The starting design was an antibody Fv set against a PilZ domain-containing protein from Rhodospirillales. Its heavy chain (HC) lay across the target's strands and made most of the contacts, with the light chain (LC) alongside.

Target: MIKNLLDKLFGKKEIRREGREFGVIGTVAVNNIDYSLDNWSSSGYAITGYDGPLRRGDHVDIHFRLELDGGALEFDCKSIIVRIEPDKETMAGVFVEMSPETRILIANYFDS

Starting design: VH: QVQLQESGAEVMKPGASVKISCKATGYTFTLYYMEWVKQRPGHGLEWIGEIFIRFDLTYYNEKFKGKATFTADTSSNTAYMQLSSLTSEDSAVYYCARLPGALDYWGQGTTLTVSS VL: DIELTQSPATLSVTPGDSVSLSCRASQSVYQNLHWYQQKSHESPRLLIKYAYTLVSGIPSRFSGSGSGTDFTLSINSVETEDFGMYFCQQQYSNPDTFGGGTKLEIK

Predicted complex (target, then binder):
């Protein structure tokens, strides 16, 4: 299950659940197609509604956006797909080659 | 130049264990899956499983759970597969291969012979 | 497990012939099907990824087609270096699986 994978990769305490049912709007654009953010951490993310052609091990550029009070947490990043569950239309990826600026943005979010 | 160099041929007795190595050069070792594939004459190719090196994230074909164990050493850019409780059915050529997408680079293969 | 059935098992041809190799999946793998060549005493070599995408460095006489359950590898004007085994592989659903192979041999 992708949930168990995220616990292994990210640790339970760092995972943030995002989505309309939690009153938070986040998206990840993969090949310029927006998908709903489900969970994320400083190391990676999971999305729902994924029906695209990418599979595990694929390297991709993503655009991450999380709506916040007074603005958005938003960045571009390279990512590697680490899991897909086609029957649940879920995908998990990890952030790679992150800029120092983006690392600071993410660190401030999780420390606040 | 991406290259995967496997360890040399092994001759083992039933019940023993063996560790096959796959040294990677020419790319960032930690950012790729390493896959392991078994080939026996007349039986084709079988996917054993994979490891994503950076996070030590392993996934095994159910047929090989308890048989195969994947590890990696990032200081030497080397992936390992251990096969335990060897039987004659484990006699095969074993490949390491790299993702993404499809298996774009393969090791040269390690021949394992298990005989009494 | 998704079963891949390759046909024919053996294909005997003369250099210059054009051939098609079949791979049929037991359920849809969409386009997540790849083709490999394996020459005697060598490791496999990736030819086609995602059904139809020719890998850099592979001769243009190789092409792939199909989606879903029926896939074809075509070799236009077989050359002597093309003889060997050809395998299809799906990576749509775990466990990944390979077809049984087609042997392309000289007549």
């Amino acid at each position: 299950m992708i949930k168990n994978l995220l616990d292994k990769l990210f640790g339970k305490k760092e995972i943030r659940r995002e989505g309309r049912e939690f009153g938070v709007i986040g998206t990840v654009a993969v090949n310029n197609i927006d998908y709903s953010l489900d969970n994320w951490s400083s190391s990676g993310y999971a999305i729902t509604g994924y029906d695209g052609p990418l599979r595990r091990g694929d390297h991709v550029d993503i655009h991450f956006r999380l709506e916040l009070d007074g603005g958005a947490l938003e960045f571009d990043c390279k990512s590697i797909i680490v899991r897909i569950e086609p029957d649940k239309e879920t995908m998990a990826g990890v952030f790679v080659e992150m800029s120092p600026e983006t690392r600071i943005l993410i660190a401030n979010y999780f420390d606040s | 130049q991406v290259q995967l160099q496997e360890s040399g041929a092994e001759v083992m007795k039933p019940g023993a264990s063996v560790k096959i190595s796959c040294k990677a050069t020419g790319y960032t070792f930690t950012l790729y899956y390493m896959e392991w594939v078994k080939q026996r004459p007349g039986h084709g190719l079988e996917w054993i499983g994979e490891i994503f090196i950076r996070f030590d994230l392993t996934y095994y074909n159910e047929k090989f759970k308890g048989k195969a164990t994947f590890t990696a050493d990032t200081s030497s850019n080397t992936a390992y597969m251990q096969l335990s409780s060897l039987t004659s059915e484990d006699s095969a050529v074993y490949y390491c291969a790299r993702l993404p997408g499809a298996l774009d680079y393969w090791g040269q293969g390690t021949t394992l012979t298990v005989s009494s | 497990d998704i079963e891949l059935t390759q046909s024919p098992a053996t294909l005997s041809v003369t250099p210059g012939d054009s051939v098609s190799l079949s791979c049929r999946a037991s359920q849809s793998v969409y386009q997540n099907l790849h083709w490999y060549q394996q020459k005697s005493h060598e490791s496999p070599r990736l030819l086609i990824k995602y059904a139809y995408t020719l890998v850099s460095g592979i001769p243009s006489r190789f092409s792939g087609s199909g989606s879903g359950t029926d896939f074809t590898l075509s070799i236009n004007s077989v050359e002597t270096e093309d003889f060997g085994m050809y395998f299809c592989q799906q990576q749509y659903s775990n466990p990944d699986t390979f077809g049984g192979g087609t042997k392309l041999e000289i007549k």

Residues are numbered sequentially along each chain, not by an antibody scheme. The target's loop residue Arg56 formed salt bridges with HC Glu35, HC Glu50 and LC Asp96, while HC CDR-H2 covered a hydrophobic patch of target Ile80, Val82 and Val94. All structures and effects described here came from computer prediction, not measurement.

The first mutant changed HC Tyr33 to Ser. This CDR-H1 tyrosine lay against target Arg56, Gly57 and Val82 and hydrogen-bonded to the Val82 backbone. The mutation was predicted to be strongly deleterious. No reliable pose emerged, probably because serine is too small to fill the space the ring had occupied.

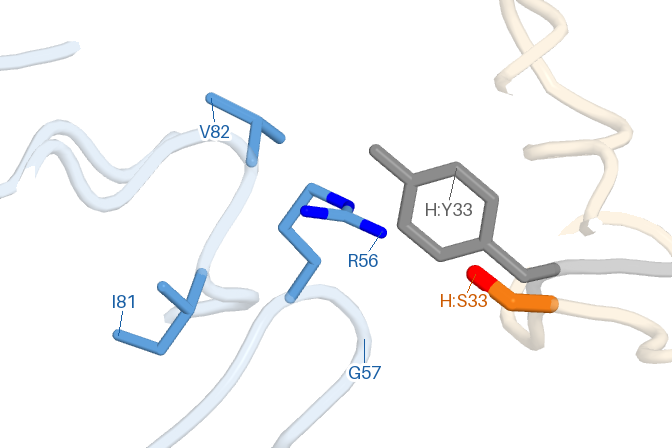
HC Tyr33 to Ser near target Arg56, Gly57 and Val82, with the old side chain gray, the new one orange and target residues blue. Each close-up shows one of several predicted models, with close polar atoms joined by dashes; the text follows the consensus of the predictions, so the two can differ.

LC Tyr92 to Asn replaced a CDR-L3 ring that rested on target Pro86. The modelled interaction became weaker, and its geometry was uncertain. Aromatic rings pair well with proline, a contact that a short amide would presumably struggle to reproduce.

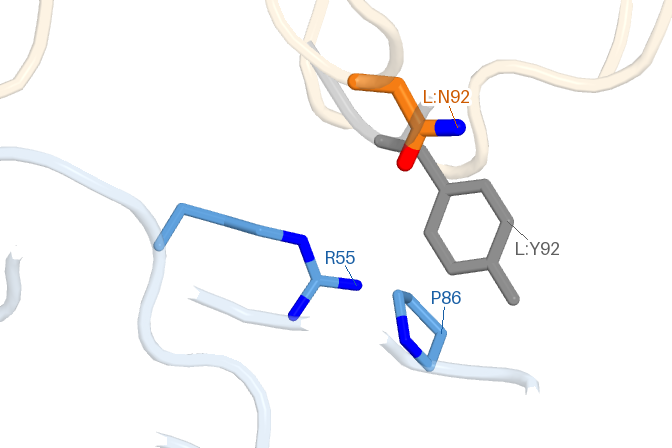
LC Tyr92 to Asn beside target Arg55 and Pro86.

In CDR-H2, HC Phe55 to Trp enlarged a side chain that touched target Leu9, Ser43 and Val94. A much weaker modelled interaction followed. The mutant could not be placed with confidence, and the indole may have been too bulky for the site.

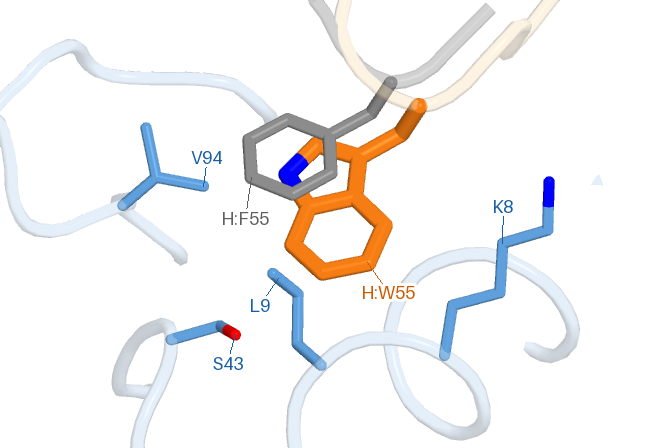
HC Phe55 to Trp among target Lys8, Leu9, Ser43 and Val94.

The next mutant combined HC Tyr32 to Asp, HC Arg54 to Tyr and LC Asn32 to Lys. HC Tyr32 had leaned on target His59, whereas HC Arg54 only grazed target Phe95 and Val96, and LC Asn32 target Arg55. The set was predicted to be highly deleterious and gave no dependable pose. Lost packing on His59 or a lysine near Arg55 could have contributed, but the effects were inseparable.

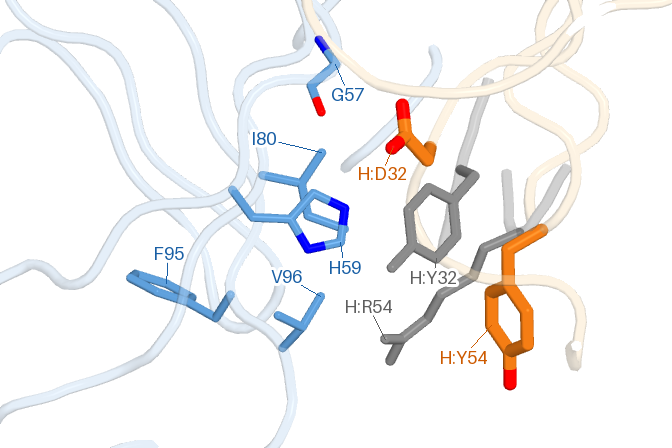
HC Arg54 to Tyr and HC Tyr32 to Asp, overlaid on the earlier pose, near target His59, Ile80, Phe95 and Val96.

HC Phe55 to Gly removed the side chain lying against target Leu9, Ser43 and Val94. This weakened the modelled interaction, though less than tryptophan had, and left the pose unresolved. Together the substitutions suggested a site that rewards hydrophobic filling but has limited room.

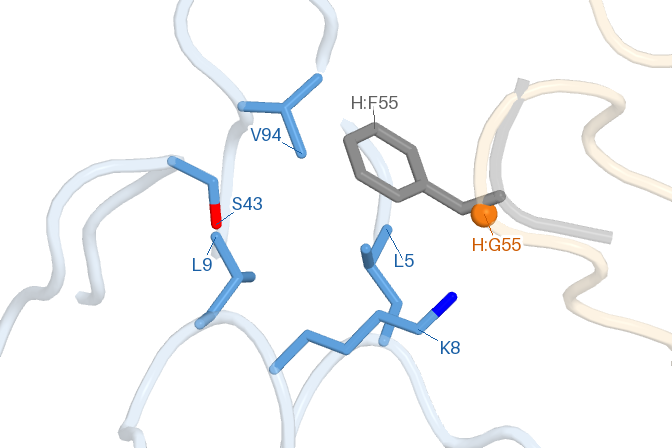
HC Phe55 to Gly with target Leu5, Leu9, Ser43 and Val94.

HC Tyr32 to Leu, HC Asp56 to Lys and HC Gly101 to Gln were then made together. The tyrosine contacted target His59, the aspartate had no stable partner, and the glycine's backbone hydrogen-bonded to target Asp58. The predicted effect was severely deleterious, with no trustworthy structure. Crowding at the CDR-H3 glycine was one possible cause, but no mutation could be singled out.

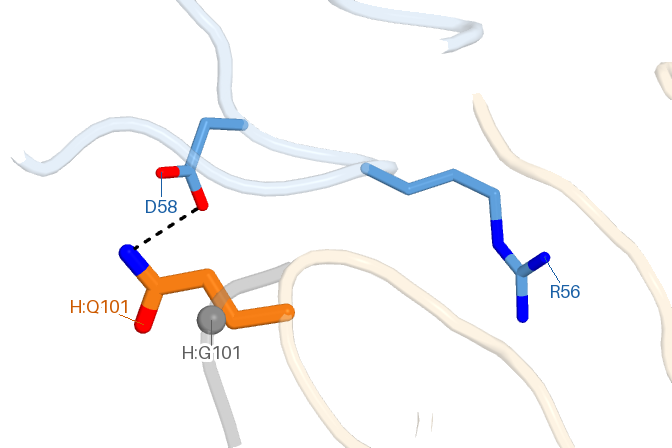
HC Gly101 to Gln near target Arg56 and Asp58.

LC Ser93 to Arg altered a CDR-L3 residue that had no lasting contact with the target. The modelled interaction grew stronger, and this mutant became the baseline. The arginine formed a salt bridge with target Asp87, apparently supplying both the reach and the charge that serine lacked.

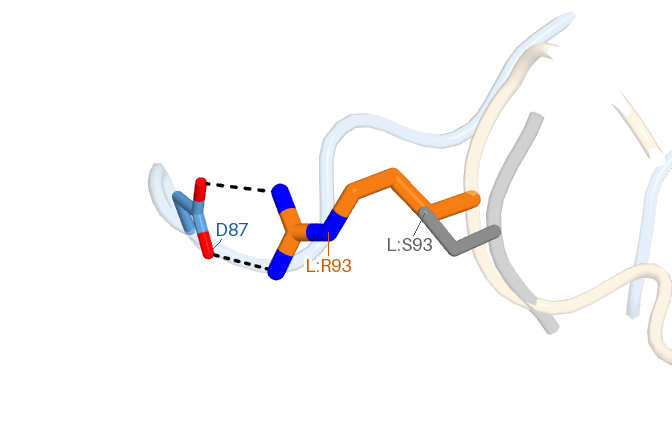
LC Ser93 to Arg with target Asp87.

HC Phe52 to Ile exchanged a CDR-H2 ring lying on target Ile80 and Val82 for an aliphatic group. It was predicted to be strongly deleterious, and no convincing pose was found. Hydrophobicity alone seemed insufficient, and isoleucine's branching close to the backbone may have fitted poorly.

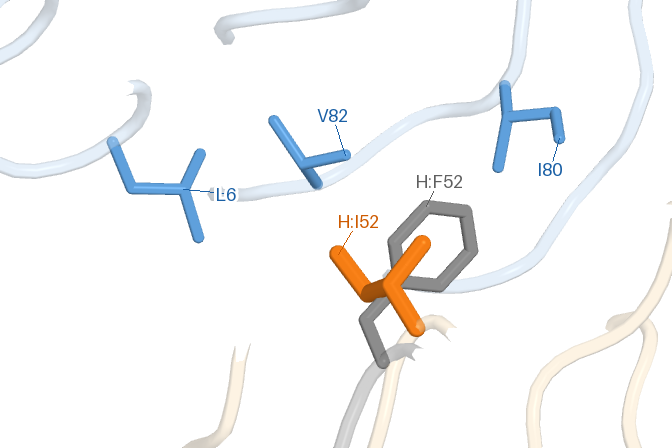
HC Phe52 to Ile near target Leu6, Ile80 and Val82.

LC Arg93 to Glu reversed the charge of the residue paired with target Asp87. The modelled interaction became far weaker, with no well-defined pose. Repulsion between carboxylates was the likely reason, which supported the electrostatic reading of the arginine's benefit.

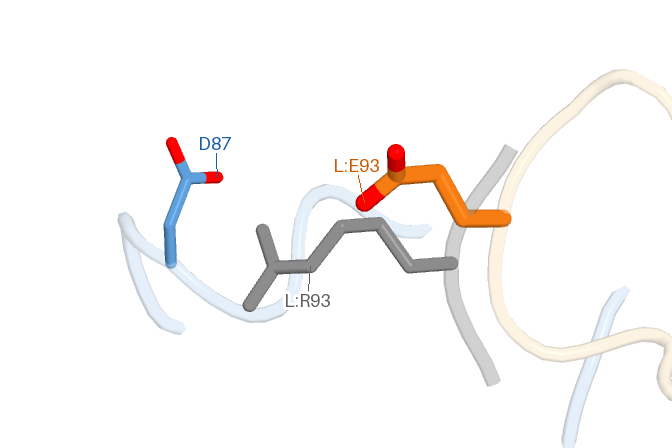
LC Arg93 to Glu with target Asp87.

HC Tyr33 to Phe removed the hydroxyl from a ring that touched target Arg56 and Gly57 and hydrogen-bonded to the Val82 backbone. The mutation was predicted to be beneficial and joined the baseline. Phenylalanine packed against Arg56, Gly57 and Val82, and HC Leu57 also reached Val82. Given the serine result, the ring appeared to matter more than the hydrogen bond.

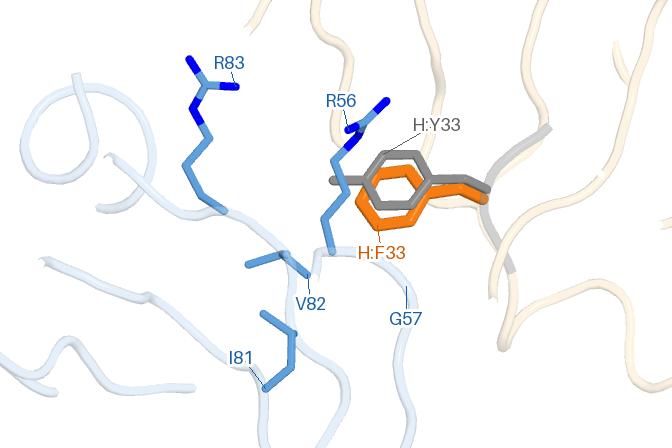
HC Tyr33 to Phe beside target Arg56, Gly57, Val82 and Arg83.

In CDR-H3, HC Pro100 to Asn replaced a residue resting on target Gly57 and Asp58. The prediction was neutral, so the baseline stood. Asparagine found no steady partner, while a backbone hydrogen bond appeared between HC Asp56 and target Lys8. The proline's contacts may have contributed little, or their loss was offset.

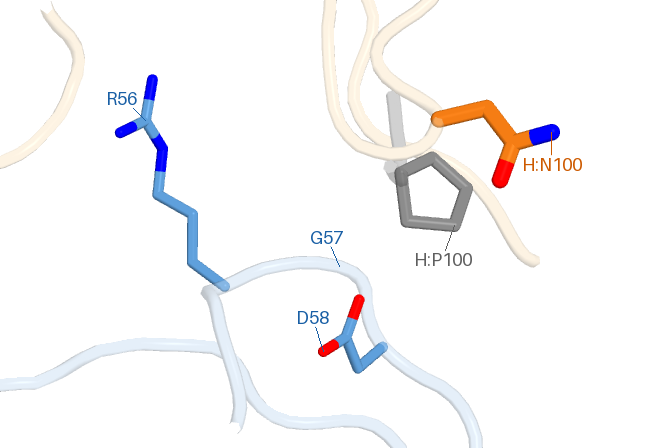
HC Pro100 to Asn near target Arg56, Gly57 and Asp58.

HC Phe52 to Leu changed the ring that now covered target Ile80, Val82 and Val94. The modelled interaction stayed about the same, and the mutation was not adopted. Leucine retained only Ile80, but HC Phe55 gained target Val96, and HC Tyr59 traded contact with target Arg83 for a hydrogen bond to the Val82 backbone. Leucine branches farther out than isoleucine, which may explain its tolerance, although the baseline had also changed between those mutants.

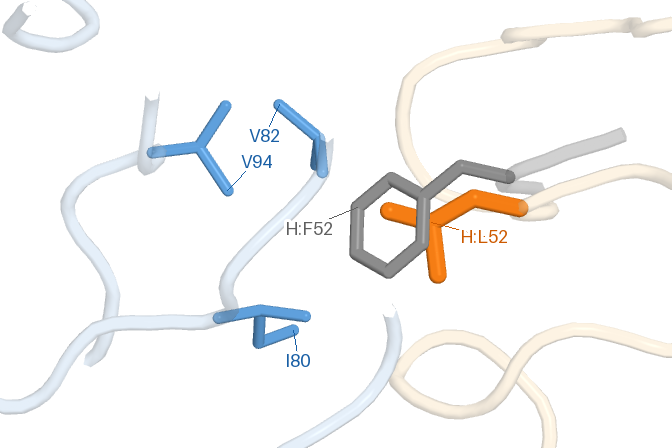
HC Phe52 to Leu with target Ile80, Val82 and Val94.

HC Gly101 to Arg put a long cation at a position that by then only brushed target Asp58. The mutation was predicted to be deleterious. Yet the arginine formed a salt bridge with Asp58, and LC Tyr50 gained contact with target Arg55. These contacts did not explain the loss; the loop may have needed glycine's flexibility.

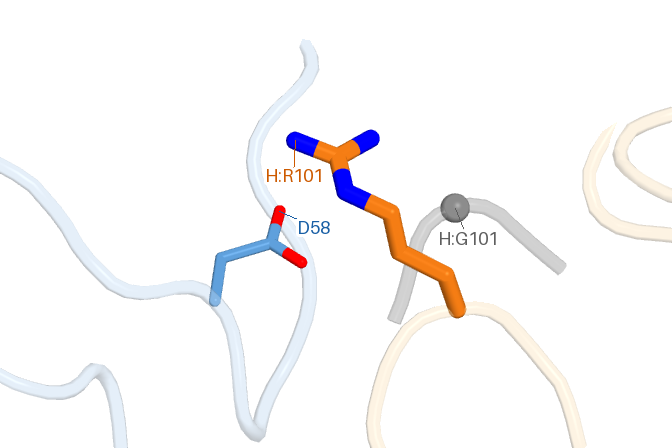
HC Gly101 to Arg with target Asp58.

Another mutant combined HC Phe52 to Leu, HC Pro100 to Asn and LC Asn32 to His. The phenylalanine covered target Ile80, Val82 and Val94, the proline touched Gly57 and Asp58, and the CDR-L1 asparagine skimmed Arg55. The modelled interaction strengthened, and all three mutations entered the baseline.

LC His32 packed against target Pro53 and Arg55, while HC Leu52 only grazed Ile80 and Val82 and HC Asn100 had no stable contact. Elsewhere, HC Phe55 reached target Val96 and LC Asn94 hydrogen-bonded to target Arg56. Since each HC mutation had been neutral alone, the histidine was a plausible source of the gain, but it was never tested separately and the mutations may have cooperated.

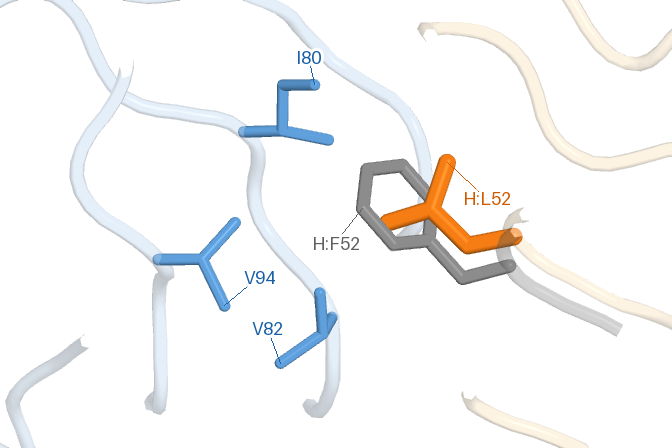
HC Phe52 to Leu beside target Ile80, Val82 and Val94.

LC Asn94 to Asp placed a negative charge on the residue hydrogen-bonded to target Arg56. This was predicted to be neutral and was not kept. The aspartate touched target Met1 instead of pairing with Arg56, which was perhaps already well served by the surrounding carboxylates.

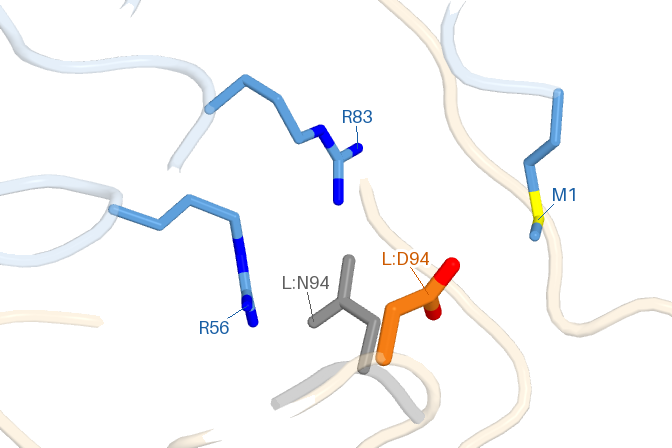
LC Asn94 to Asp near target Met1, Arg56 and Arg83.

LC Gln31 to Ser shortened a CDR-L1 side chain with no consistent target contact. The modelled interaction was essentially unchanged, and glutamine stayed. Serine made no steady contact either, suggesting a position outside the interface.

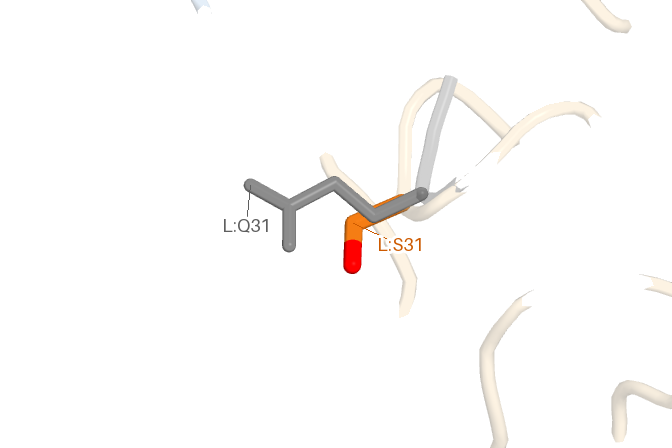
LC Gln31 to Ser, with no target residue close enough to be drawn.

The best design overall carried HC Tyr33 to Phe, HC Phe52 to Leu, HC Pro100 to Asn, LC Asn32 to His and LC Ser93 to Arg. Its modelled interaction was far stronger than that of the starting design, although the interface was predicted with only moderate confidence.

Final design: VH: QVQLQESGAEVMKPGASVKISCKATGYTFTLYFMEWVKQRPGHGLEWIGEILIRFDLTYYNEKFKGKATFTADTSSNTAYMQLSSLTSEDSAVYYCARLNGALDYWGQGTTLTVSS VL: DIELTQSPATLSVTPGDSVSLSCRASQSVYQHLHWYQQKSHESPRLLIKYAYTLVSGIPSRFSGSGSGTDFTLSINSVETEDFGMYFCQQQYRNPDTFGGGTKLEIK

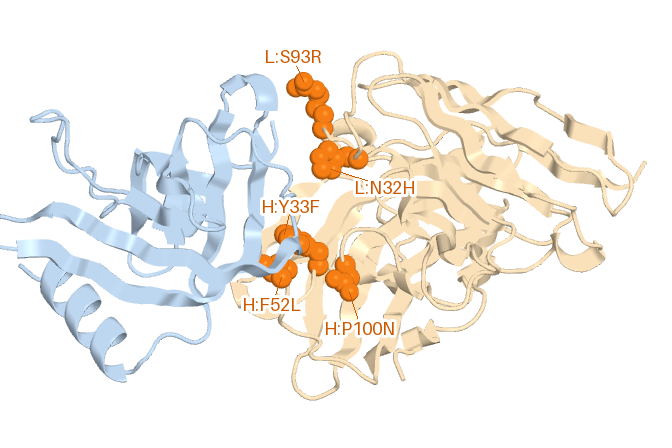
The final complex, with the target pale blue, the binder pale orange and side chains that differ from the start as orange spheres.

The predictions favored a binder that held target Arg56 between carboxylates (HC Glu35, HC Glu50 and LC Asp96, none of them varied) and a ring at HC 33, preferably phenylalanine. The target's hydrophobic surface around Ile80, Val82, Val94 and Val96 was best met by fitted nonpolar groups, with phenylalanine at HC 55 and phenylalanine or leucine at HC 52. On the LC side, they favored tyrosine at 92 against target Pro86, arginine at 93 opposite target Asp87 and, less certainly, histidine at 32 against target Pro53 and Arg55.

They disfavored small replacements for the rings at HC 33, HC 55 and LC 92, tryptophan at HC 55, isoleucine at HC 52 and a negative charge facing target Asp87. Glycine was preferred at HC 101, even over an arginine that made a salt bridge.